# Nanobody variants against a Mytilus C-type lectin domain

The starting design is a 121-residue nanobody that sits mainly against loops of its target, a C-type lectin domain-containing protein from Mytilus. Every structure and binding outcome here is computed, and nothing has been measured.

Target sequence: MRIQFVAALLCLVIFLHSEGKRQDNSHYKGKAKGPYKVRTKSHNELNGKEHNHDKCKSKGDPTKQCEAPCKTLSTTCPEGYSKLTNQSISPNCYLFEGNRTSDRPRWYAALARCISTPGAYLWIPETIEEADAIRDKFNIDGIDVHIGANNLIDSDTYVYAVTNDTFDWDNLPFGEQNGLLETLDGCMELEFNQNGIPNFVWDSDPCSSNEEAYICEFPIAQSS

Starting nanobody: QVQLVESGGGLVQAGGSLRLSCAASGFNISDNKAGWYRQAPGKQRELVAAIGASGKPKYADFVKGRFTISRGNAKNTVYLQMNSLSVEDTAVYYCATVLFDVGGFPLDTYWGQGTQVTVSS

Structure prediction before any mutation:
Amino acid sequence: MRIQFVAALLCLVIFLHSEGKRQDNSHYKGKAKGPYKVRTKSHNELNGKEHNHDKCKSKGDPTKQCEAPCKTLSTTCPEGYSKLTNQSISPNCYLFEGNRTSDRPRWYAALARCISTPGAYLWIPETIEEADAIRDKFNIDGIDVHIGANNLIDSDTYVYAVTNDTFDWDNLPFGEQNGLLETLDGCMELEFNQNGIPNFVWDSDPCSSNEEAYICEFPIAQSS
Amino acid sequence: QVQLVESGGGLVQAGGSLRLSCAASGFNISDNKAGWYRQAPGKQRELVAAIGASGKPKYADFVKGRFTISRGNAKNTVYLQMNSLSVEDTAVYYCATVLFDVGGFPLDTYWGQGTQVTVSS
């Protein structure tokens, strides 16, 4: 295997892995926006139902199934994943790994483990309510967690790996930041500080050396 | 075999200019994010400039418009043009790149051996 693979080609391979169903995509046949364009939790919860309804809904005949190439979200969690207690915060399924230090991978290994479940990805924290619920669900204290953002595609910006939306260090979704480390291979983490003090802290460390716990996120259709 | 070889360092007077070159072999530099780091004696290694696959550059704040990173794709080489040098720019300058294996991991950062830049007052 040649090492000459372009960053864009490597991003394409990573995107194909995040689709997870390249070999068996029964409902995703080349209509996906980019490989990492999975709807955000809030966007997917409200607009995802309308999008799927508009694109794939057969006329109201109960015997007719939609065979359009659009993706329908799953209604159940994959094995090992579970929902938050309060699903109004997020309908999605979550999995936590790396409670033991010996089980903590580097960022790309964490990503690879998440996308081995088709449709899953490294957690994208969106709200403090979500982060608090994750903390309580998995009893996380004093542990840092890989999140789905890095600066690996372009030299000057951190982006969410799934959406390619820009991460803005000066306008955090919540919490505080611990100073941006300038590096070619920056991978984002969220610090769950001991006893929550300070509360959540966003940080970046070298992807090639930093080993942390991680959370996988799986988008799911919320029943109306 | 992945290899990065820096050249173009040397002694220069304050206010002068140098152009560093980083020749890549074993992979295509235009397909990968690459950059320059520097390390002064007793200091931590720090990023100076980076260039992504899109060709868009990024510079550390201390560069202040004095340096320019670029790529010569036909020569498989990354350059750092350094102008208006001051004594604070004295360091060993390292070329680095981030490489990925197709369909797999790990992510790894590869380094050159470094080239000395010395700025005299």
């Amino acid at each position: 295997m040649r090492i000459q693979f372009v960053a864009a080609l490597l991003c394409l391979v990573i995107f194909l892995h995040s689709e997870g169903k390249r070999q068996d995509n029964s409902h995703y046949k080349g209509k996906a926006k980019g490989p990492y364009k999975v709807r955000t939790k809030s966007h997917n919860e409200l607009n995802g139902k309308e999008h799927n309804h508009d694109k794939c809904k057969s006329k109201g005949d109960p015997t007719k199934q939609c065979e359009a190439p659009c993706k329908t979200l799953s209604t159940t969690c994959p094995e090992g994943y579970s929902k938050l207690t309060n699903q109004s915060i997020s309908p999605n399924c979550y999995l936590f790994e790396g409670n033991r230090t010996s089980d903590r991978p580097r960022w790309y290994a964490a990503l690879a483990r998440c996308i081995s479940t088709p449709g899953a990805y490294l957690w994208i924290p969106e709200t403090i309510e979500e982060a608090d619920a994750i903390r309580d669900k998995f009893n996380i204290d004093g542990i840092d967690v890989h999140i789905g953002a890095n600066n690996l595609i372009d030299s000057d910006t951190y982006v969410y790996a799934v959406t390619n939306d820009t991460f803005d260090w000066d306008n955090l979704p919540f919490g505080e930041q611990n100073g941006l480390l300038e590096t070619l291979d920056g991978c984002m983490e969220l610090e769950f500080n001991q006893n929550g003090i300070p509360n959540f802290v966003w940080d970046s460390d070298p992807c090639s050396s930093n080993e942390e716990a991680y959370i996988c996120e799986f988008p799911i259709a919320q029943s109306s | 075999q992945v290899q990065l070889v820096e050249s173009g360092g040397g002694l220069v007077q304050a206010g002068g200019s140098l152009r560093l070159s980083c020749a890549a072999s074993g992979f295509n530099i235009s397909d990968n994010k690459a950059g320059w780091y520097r390390q002064a004696p007793g200091k931590q290694r720090e990023l100076v400039a980076a260039i992504g696959a899109s060709g868009k550059p990024k510079y550390a704040d201390f560069v202040k418009g004095r340096f320019t990173i670029s790529r010569g794709n036909a020569k498989n080489t990354v350059y750092l043009q350094m102008n208006s040098l001051s004594v604070e720019d004295t360091a060993v300058y390292y070329c680095a790149t981030v490489l990925f294996d197709v369909g797999g991991f790990p992510l790894d950062t590869y380094w050159g051996q470094g080239t000395q830049v010395t700025v005299s007052s």

Numbering runs sequentially along each chain, without an antibody scheme. The binder's Lys33, Tyr37, Leu47 and Val98 surround target Leu184. Its CDR2 loop meets an acidic target patch of Asp154, Asp156 and Glu182, while CDR3 lays hydrophobic side chains against target Tyr108 and Leu152. Each variant is made from, and compared with, the current lead, initially this design.

## A50F

Binder Ala50, in CDR2, grazes target Ser155 and Leu184. Does A50F favour binding or disfavour it?

Prediction: It strongly disfavours modelled binding, and the lead stays. No reliable pose emerges, but a phenyl ring may be too large for this space.

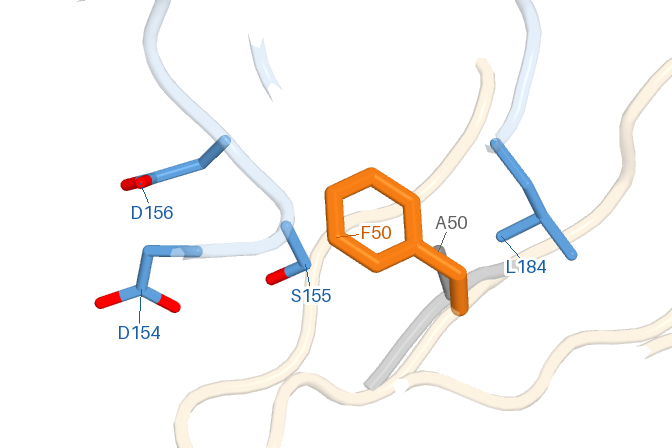
A50F near target Asp154, Ser155, Asp156 and Leu184, with the old side chain gray, the new one orange and target residues blue. The close-ups each come from a single predicted structure, whose polar contacts are dashed; some don't hold up in repeat predictions, and the text doesn't count them.

## K33I + K58R

Binder Lys33, in CDR1, hydrogen-bonds to the backbone of target Asn151 and Leu184. Binder Lys58, in CDR2, forms a salt bridge with target Glu182. Does K33I + K58R damage binding?

Prediction: It does; predicted binding suffers badly, and the pair is dropped. With two mutations and no dependable pose, neither can be blamed alone.

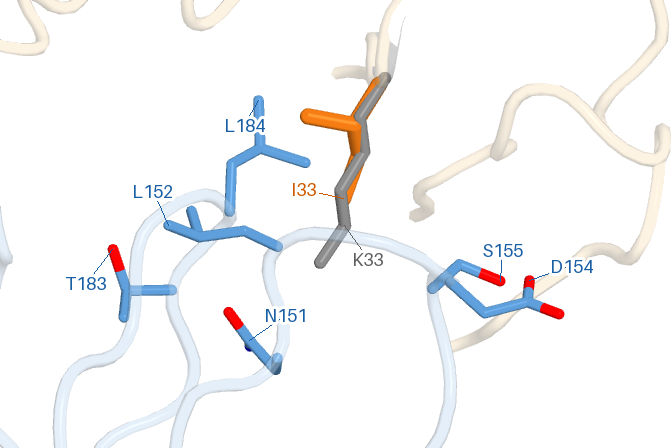
K33I beside target Asn151, Ser155 and Leu184.

## P106D

Binder Pro106, in CDR3, makes no consistent target contact. Would swapping the current lead for the P106D variant improve our hit?

Prediction: Yes, an improvement is expected, and P106D is carried forward. The pose shifts, and binder Asp106 and Asp108 both gain salt bridges to target Arg106. Charge pairing probably explains the gain, though removing proline may also free the loop to adjust.

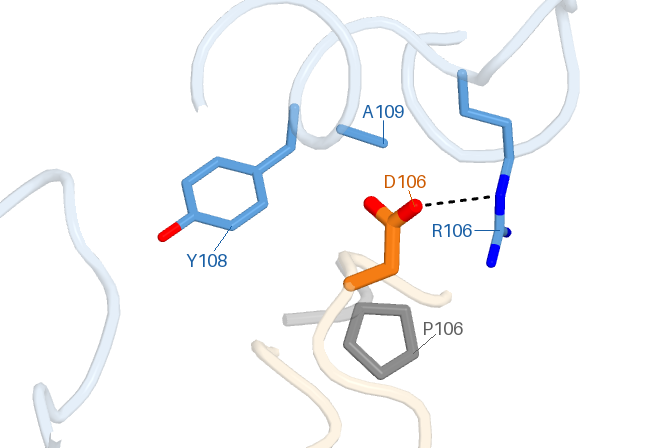
P106D with target Arg106, Tyr108 and Ala109.

## K33D + G52V

Binder Lys33 hydrogen-bonds to target Asn151 and Leu184, while Gly52, in CDR2, brushes target Ile153 and Asp154. Does K33D + G52V leave binding unchanged?

Prediction: No, computed binding falls steeply, and neither mutation is kept. The placement is uncertain. Aspartate may be repelled by the acidic target loops, or valine may crowd a spot where glycine fits.

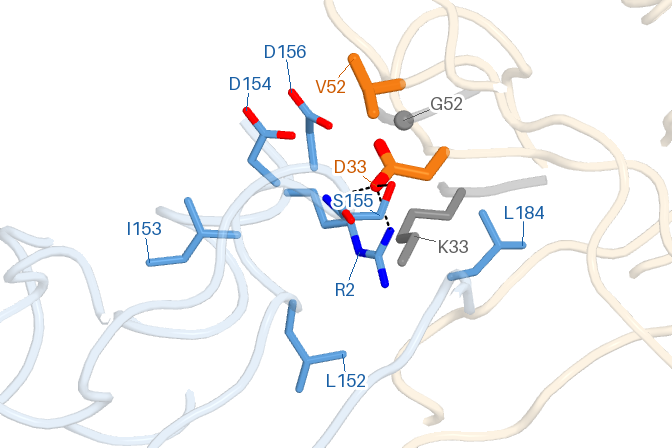
K33D + G52V near target Ile153, Asp154, Ser155 and Leu184.

## K56R

Binder Lys56, in CDR2, rests against target Asp156 and forms a salt bridge with it. Would K56R hurt the binder's grip?

Prediction: No, binding is expected to hold steady, and the lead keeps lysine. The pose shifts, but arginine still pairs with target Asp156, suggesting that either positive side chain serves.

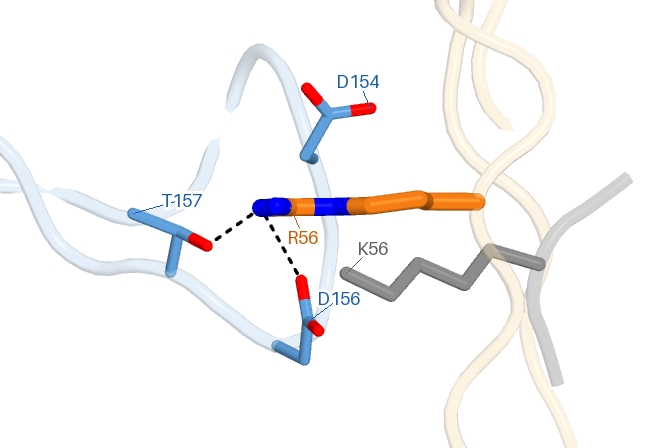
K56R beside target Asp154, Asp156 and Thr157.

## V98W + D108Y

In CDR3, binder Val98 lies against target Leu184 and Asp185, and binder Asp108 pairs with target Arg106. Does V98W + D108Y favour binding or disfavour it?

Prediction: It heavily disfavours predicted binding, so the lead stands. The variant has no trustworthy pose. Tryptophan may overfill the space beside target Leu184, and tyrosine removes a charge, but their effects cannot be separated.

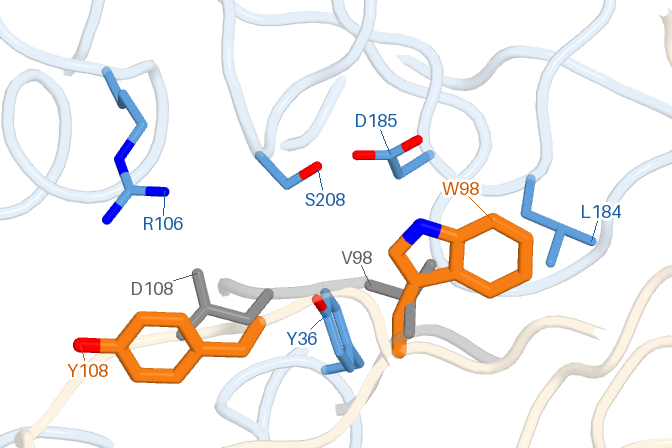
V98W + D108Y with target Arg106, Leu184, Asp185 and Ser208.

## F105L + D108S

In the current lead's CDR3, Phe105 has no lasting target contact, and Asp108 bridges to target Arg106. Does F105L + D108S damage binding?

Prediction: It doesn't; modelled binding is stable, and the lead is unchanged. Binder Leu105 just reaches target Tyr108, and binder Ser108 skims target Ser208. The lost salt bridge seems dispensable here, perhaps because binder Asp106 remains available to target Arg106.

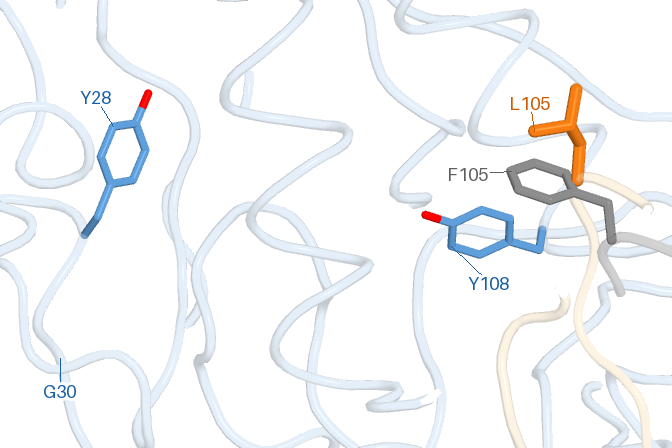
F105L near target Tyr28, Gly30 and Tyr108.

## K33L + K58H

Binder Lys33 hydrogen-bonds to target Asn151 and Leu184. Binder Lys58 lies along target Ser155 and Asp156 and pairs with Glu182. Would swapping the current lead for K33L + K58H improve our hit?

Prediction: No, a large setback is predicted, and the variant is set aside. It cannot be placed with confidence. Histidine, shorter than lysine and mostly neutral, may lose the salt bridge, though leucine could also contribute.

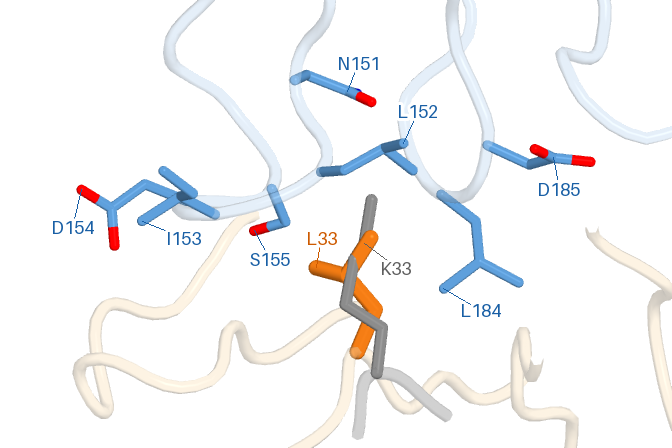
K33L among target Asn151, Asp154, Ser155 and Leu184.

## A53P + L107W

Binder Ala53, in CDR2, lightly touches target Ile153 and Asp154. Binder Leu107, in CDR3, contacts target Leu152 and hydrogen-bonds through its backbone to target Arg106. Does A53P + L107W leave binding unchanged?

Prediction: No, computed binding goes up, and this variant becomes the lead. In a shifted pose, binder Pro53 presses against target Asp154, and binder Trp107 spans target Tyr108 and Leu152. Binder Thr109 loses a hydrogen bond to target Ser208. Fuller packing plausibly outweighs that loss, though neither mutation is tested alone.

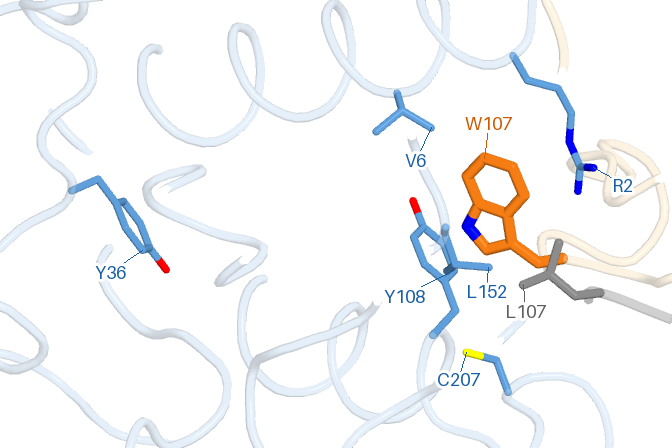
L107W with target Tyr108, Leu152 and Cys207.

## L99K

Binder Leu99, in CDR3, has no regular partner on the target. Would L99K hurt the binder's grip?

Prediction: No, predicted binding stays about level, and the lead retains leucine. Lysine finds no steady partner either, which probably explains the indifference.

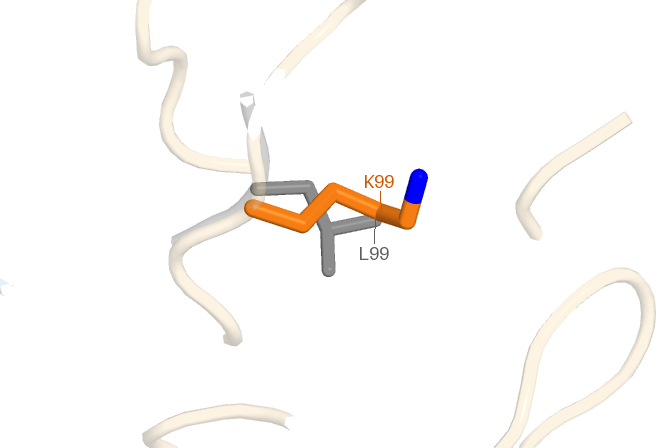
L99K, with no target residue near enough to draw.

## K33I + G104D

Binder Lys33 now hydrogen-bonds to the backbone of target Asn151, Asp154 and Leu184. Binder Gly104, in CDR3, makes no persistent contact. Does K33I + G104D favour binding or disfavour it?

Prediction: It favours modelled binding, and both mutations join the lead. Binder Ile33 nestles against target Asp154, Ser155, Leu184 and Asp185, while binder Asp104 forms a salt bridge with target Arg106. As the pose shifts, binder Lys58 gains hydrogen bonds to target Ser155 and Thr183. Those from binder Tyr37 to target Thr183 and from the binder's Lys56 backbone to target Ser155 disappear.

The new charge pair and packing may together repay the lost bonds. Lys33 is evidently replaceable here, hinting that K33I + K58R suffers from its arginine or from its different background.

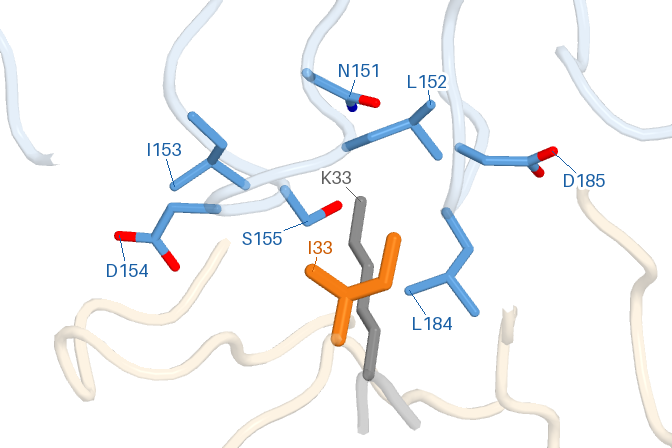
K33I among target Asp154, Ser155, Leu184 and Asp185.

## K58G + F100W

Binder Lys58 hydrogen-bonds to target Ser155 and Thr183 and pairs with Glu182. Binder Phe100, in CDR3, leans on target Tyr108. Does K58G + F100W damage binding?

Prediction: It does; expected binding suffers greatly, and the lead stays. No convincing pose is found. Glycine cannot replace lysine's side-chain bonds, a likely cost, and tryptophan may add crowding.

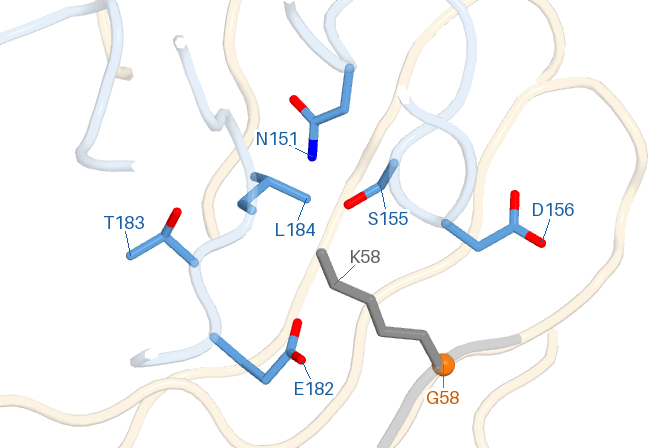
K58G near target Ser155, Asp156, Glu182 and Thr183.

## I33T + D106Y

Binder Ile33 touches target Asp154, Ser155, Leu184 and Asp185. Binder Asp106 pairs with target Arg106 and contacts target Tyr108. Would swapping the current lead for I33T + D106Y improve our hit?

Prediction: No, the computed setback is large, and neither mutation is adopted. The pose is unresolved, but losing a salt bridge, losing hydrophobic packing, or both could be responsible.

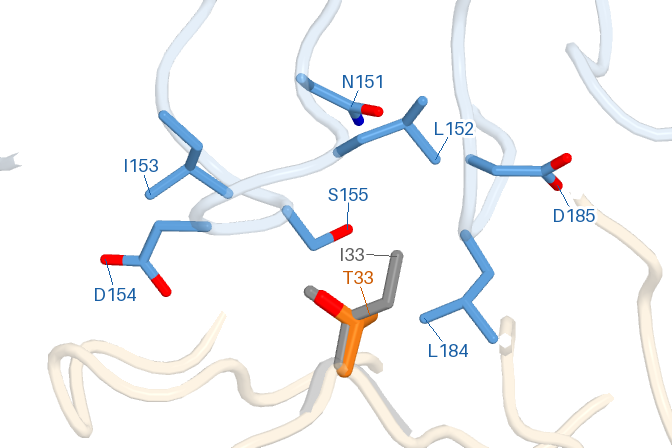
I33T beside target Asp154, Ser155, Leu184 and Asp185.

## A34W + T109L

Binder Ala34, in CDR1, makes glancing contact with target Leu184. In the current lead, CDR3's Thr109 again hydrogen-bonds to target Ser208. Does A34W + T109L leave binding unchanged?

Prediction: No, predicted binding drops sharply, and the lead is retained. Without a credible pose, the cause is uncertain. Tryptophan may disturb the nanobody's own packing, and leucine lacks threonine's hydroxyl.

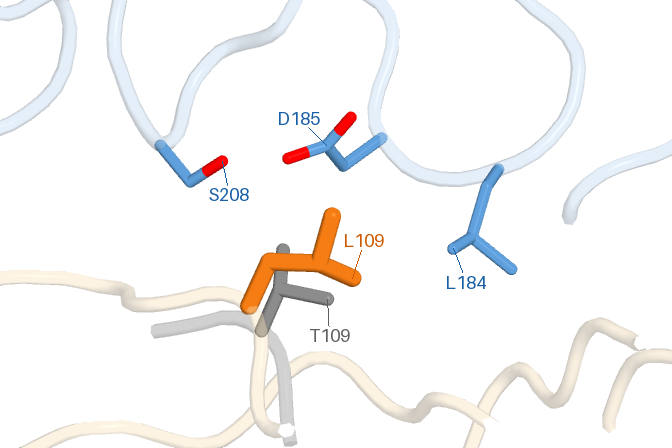
T109L with target Leu184, Asp185 and Ser208.

## The best design and what the target wants

The best design carries K33I + A53P + G104D + P106D + L107W. It is predicted to bind far better than the start, with a confidently modelled interface.

Its sequence: QVQLVESGGGLVQAGGSLRLSCAASGFNISDNIAGWYRQAPGKQRELVAAIGPSGKPKYADFVKGRFTISRGNAKNTVYLQMNSLSVEDTAVYYCATVLFDVGDFDWDTYWGQGTQVTVSS

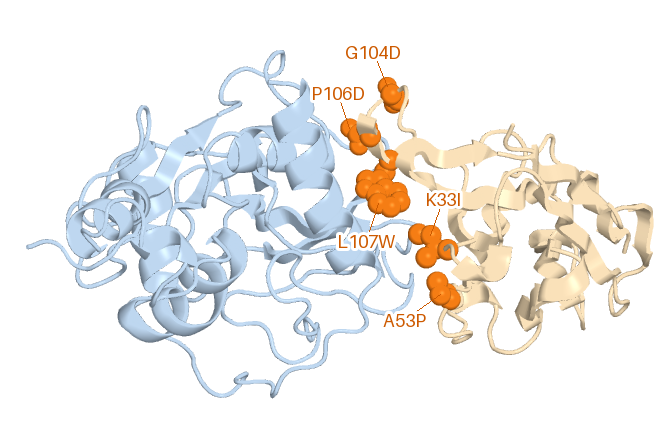
The whole final complex, with the target pale blue, the binder pale orange and side chains that differ from the start as orange spheres.

The predictions favour charges matched to two regions of the target. Its acidic loops suit positive side chains in CDR2: lysine or arginine at binder position 56 for target Asp156, and lysine at 58 for target Glu182. Binder Pro53 and Ser54 add packing and a hydrogen bond at target Asp154. Target Arg106 suits an acidic CDR3, with the clearest evidence for binder Asp106, support from a paired mutation for Asp104, and less apparent need for Asp108.

They also favour fitted hydrophobic packing: binder Ile33, Tyr37, Leu47 and Val98 around target Leu184, and aromatic Phe100 and Trp107 against target Tyr108. Binder positions 99 and 105 appear more tolerant.

The predictions argue against phenylalanine at binder position 50. More tentatively, because these mutations come in pairs, they discourage added bulk at 34, 52, 98 and 100, aspartate or threonine at 33, and giving up the binder's Lys58, Asp106 or Thr109.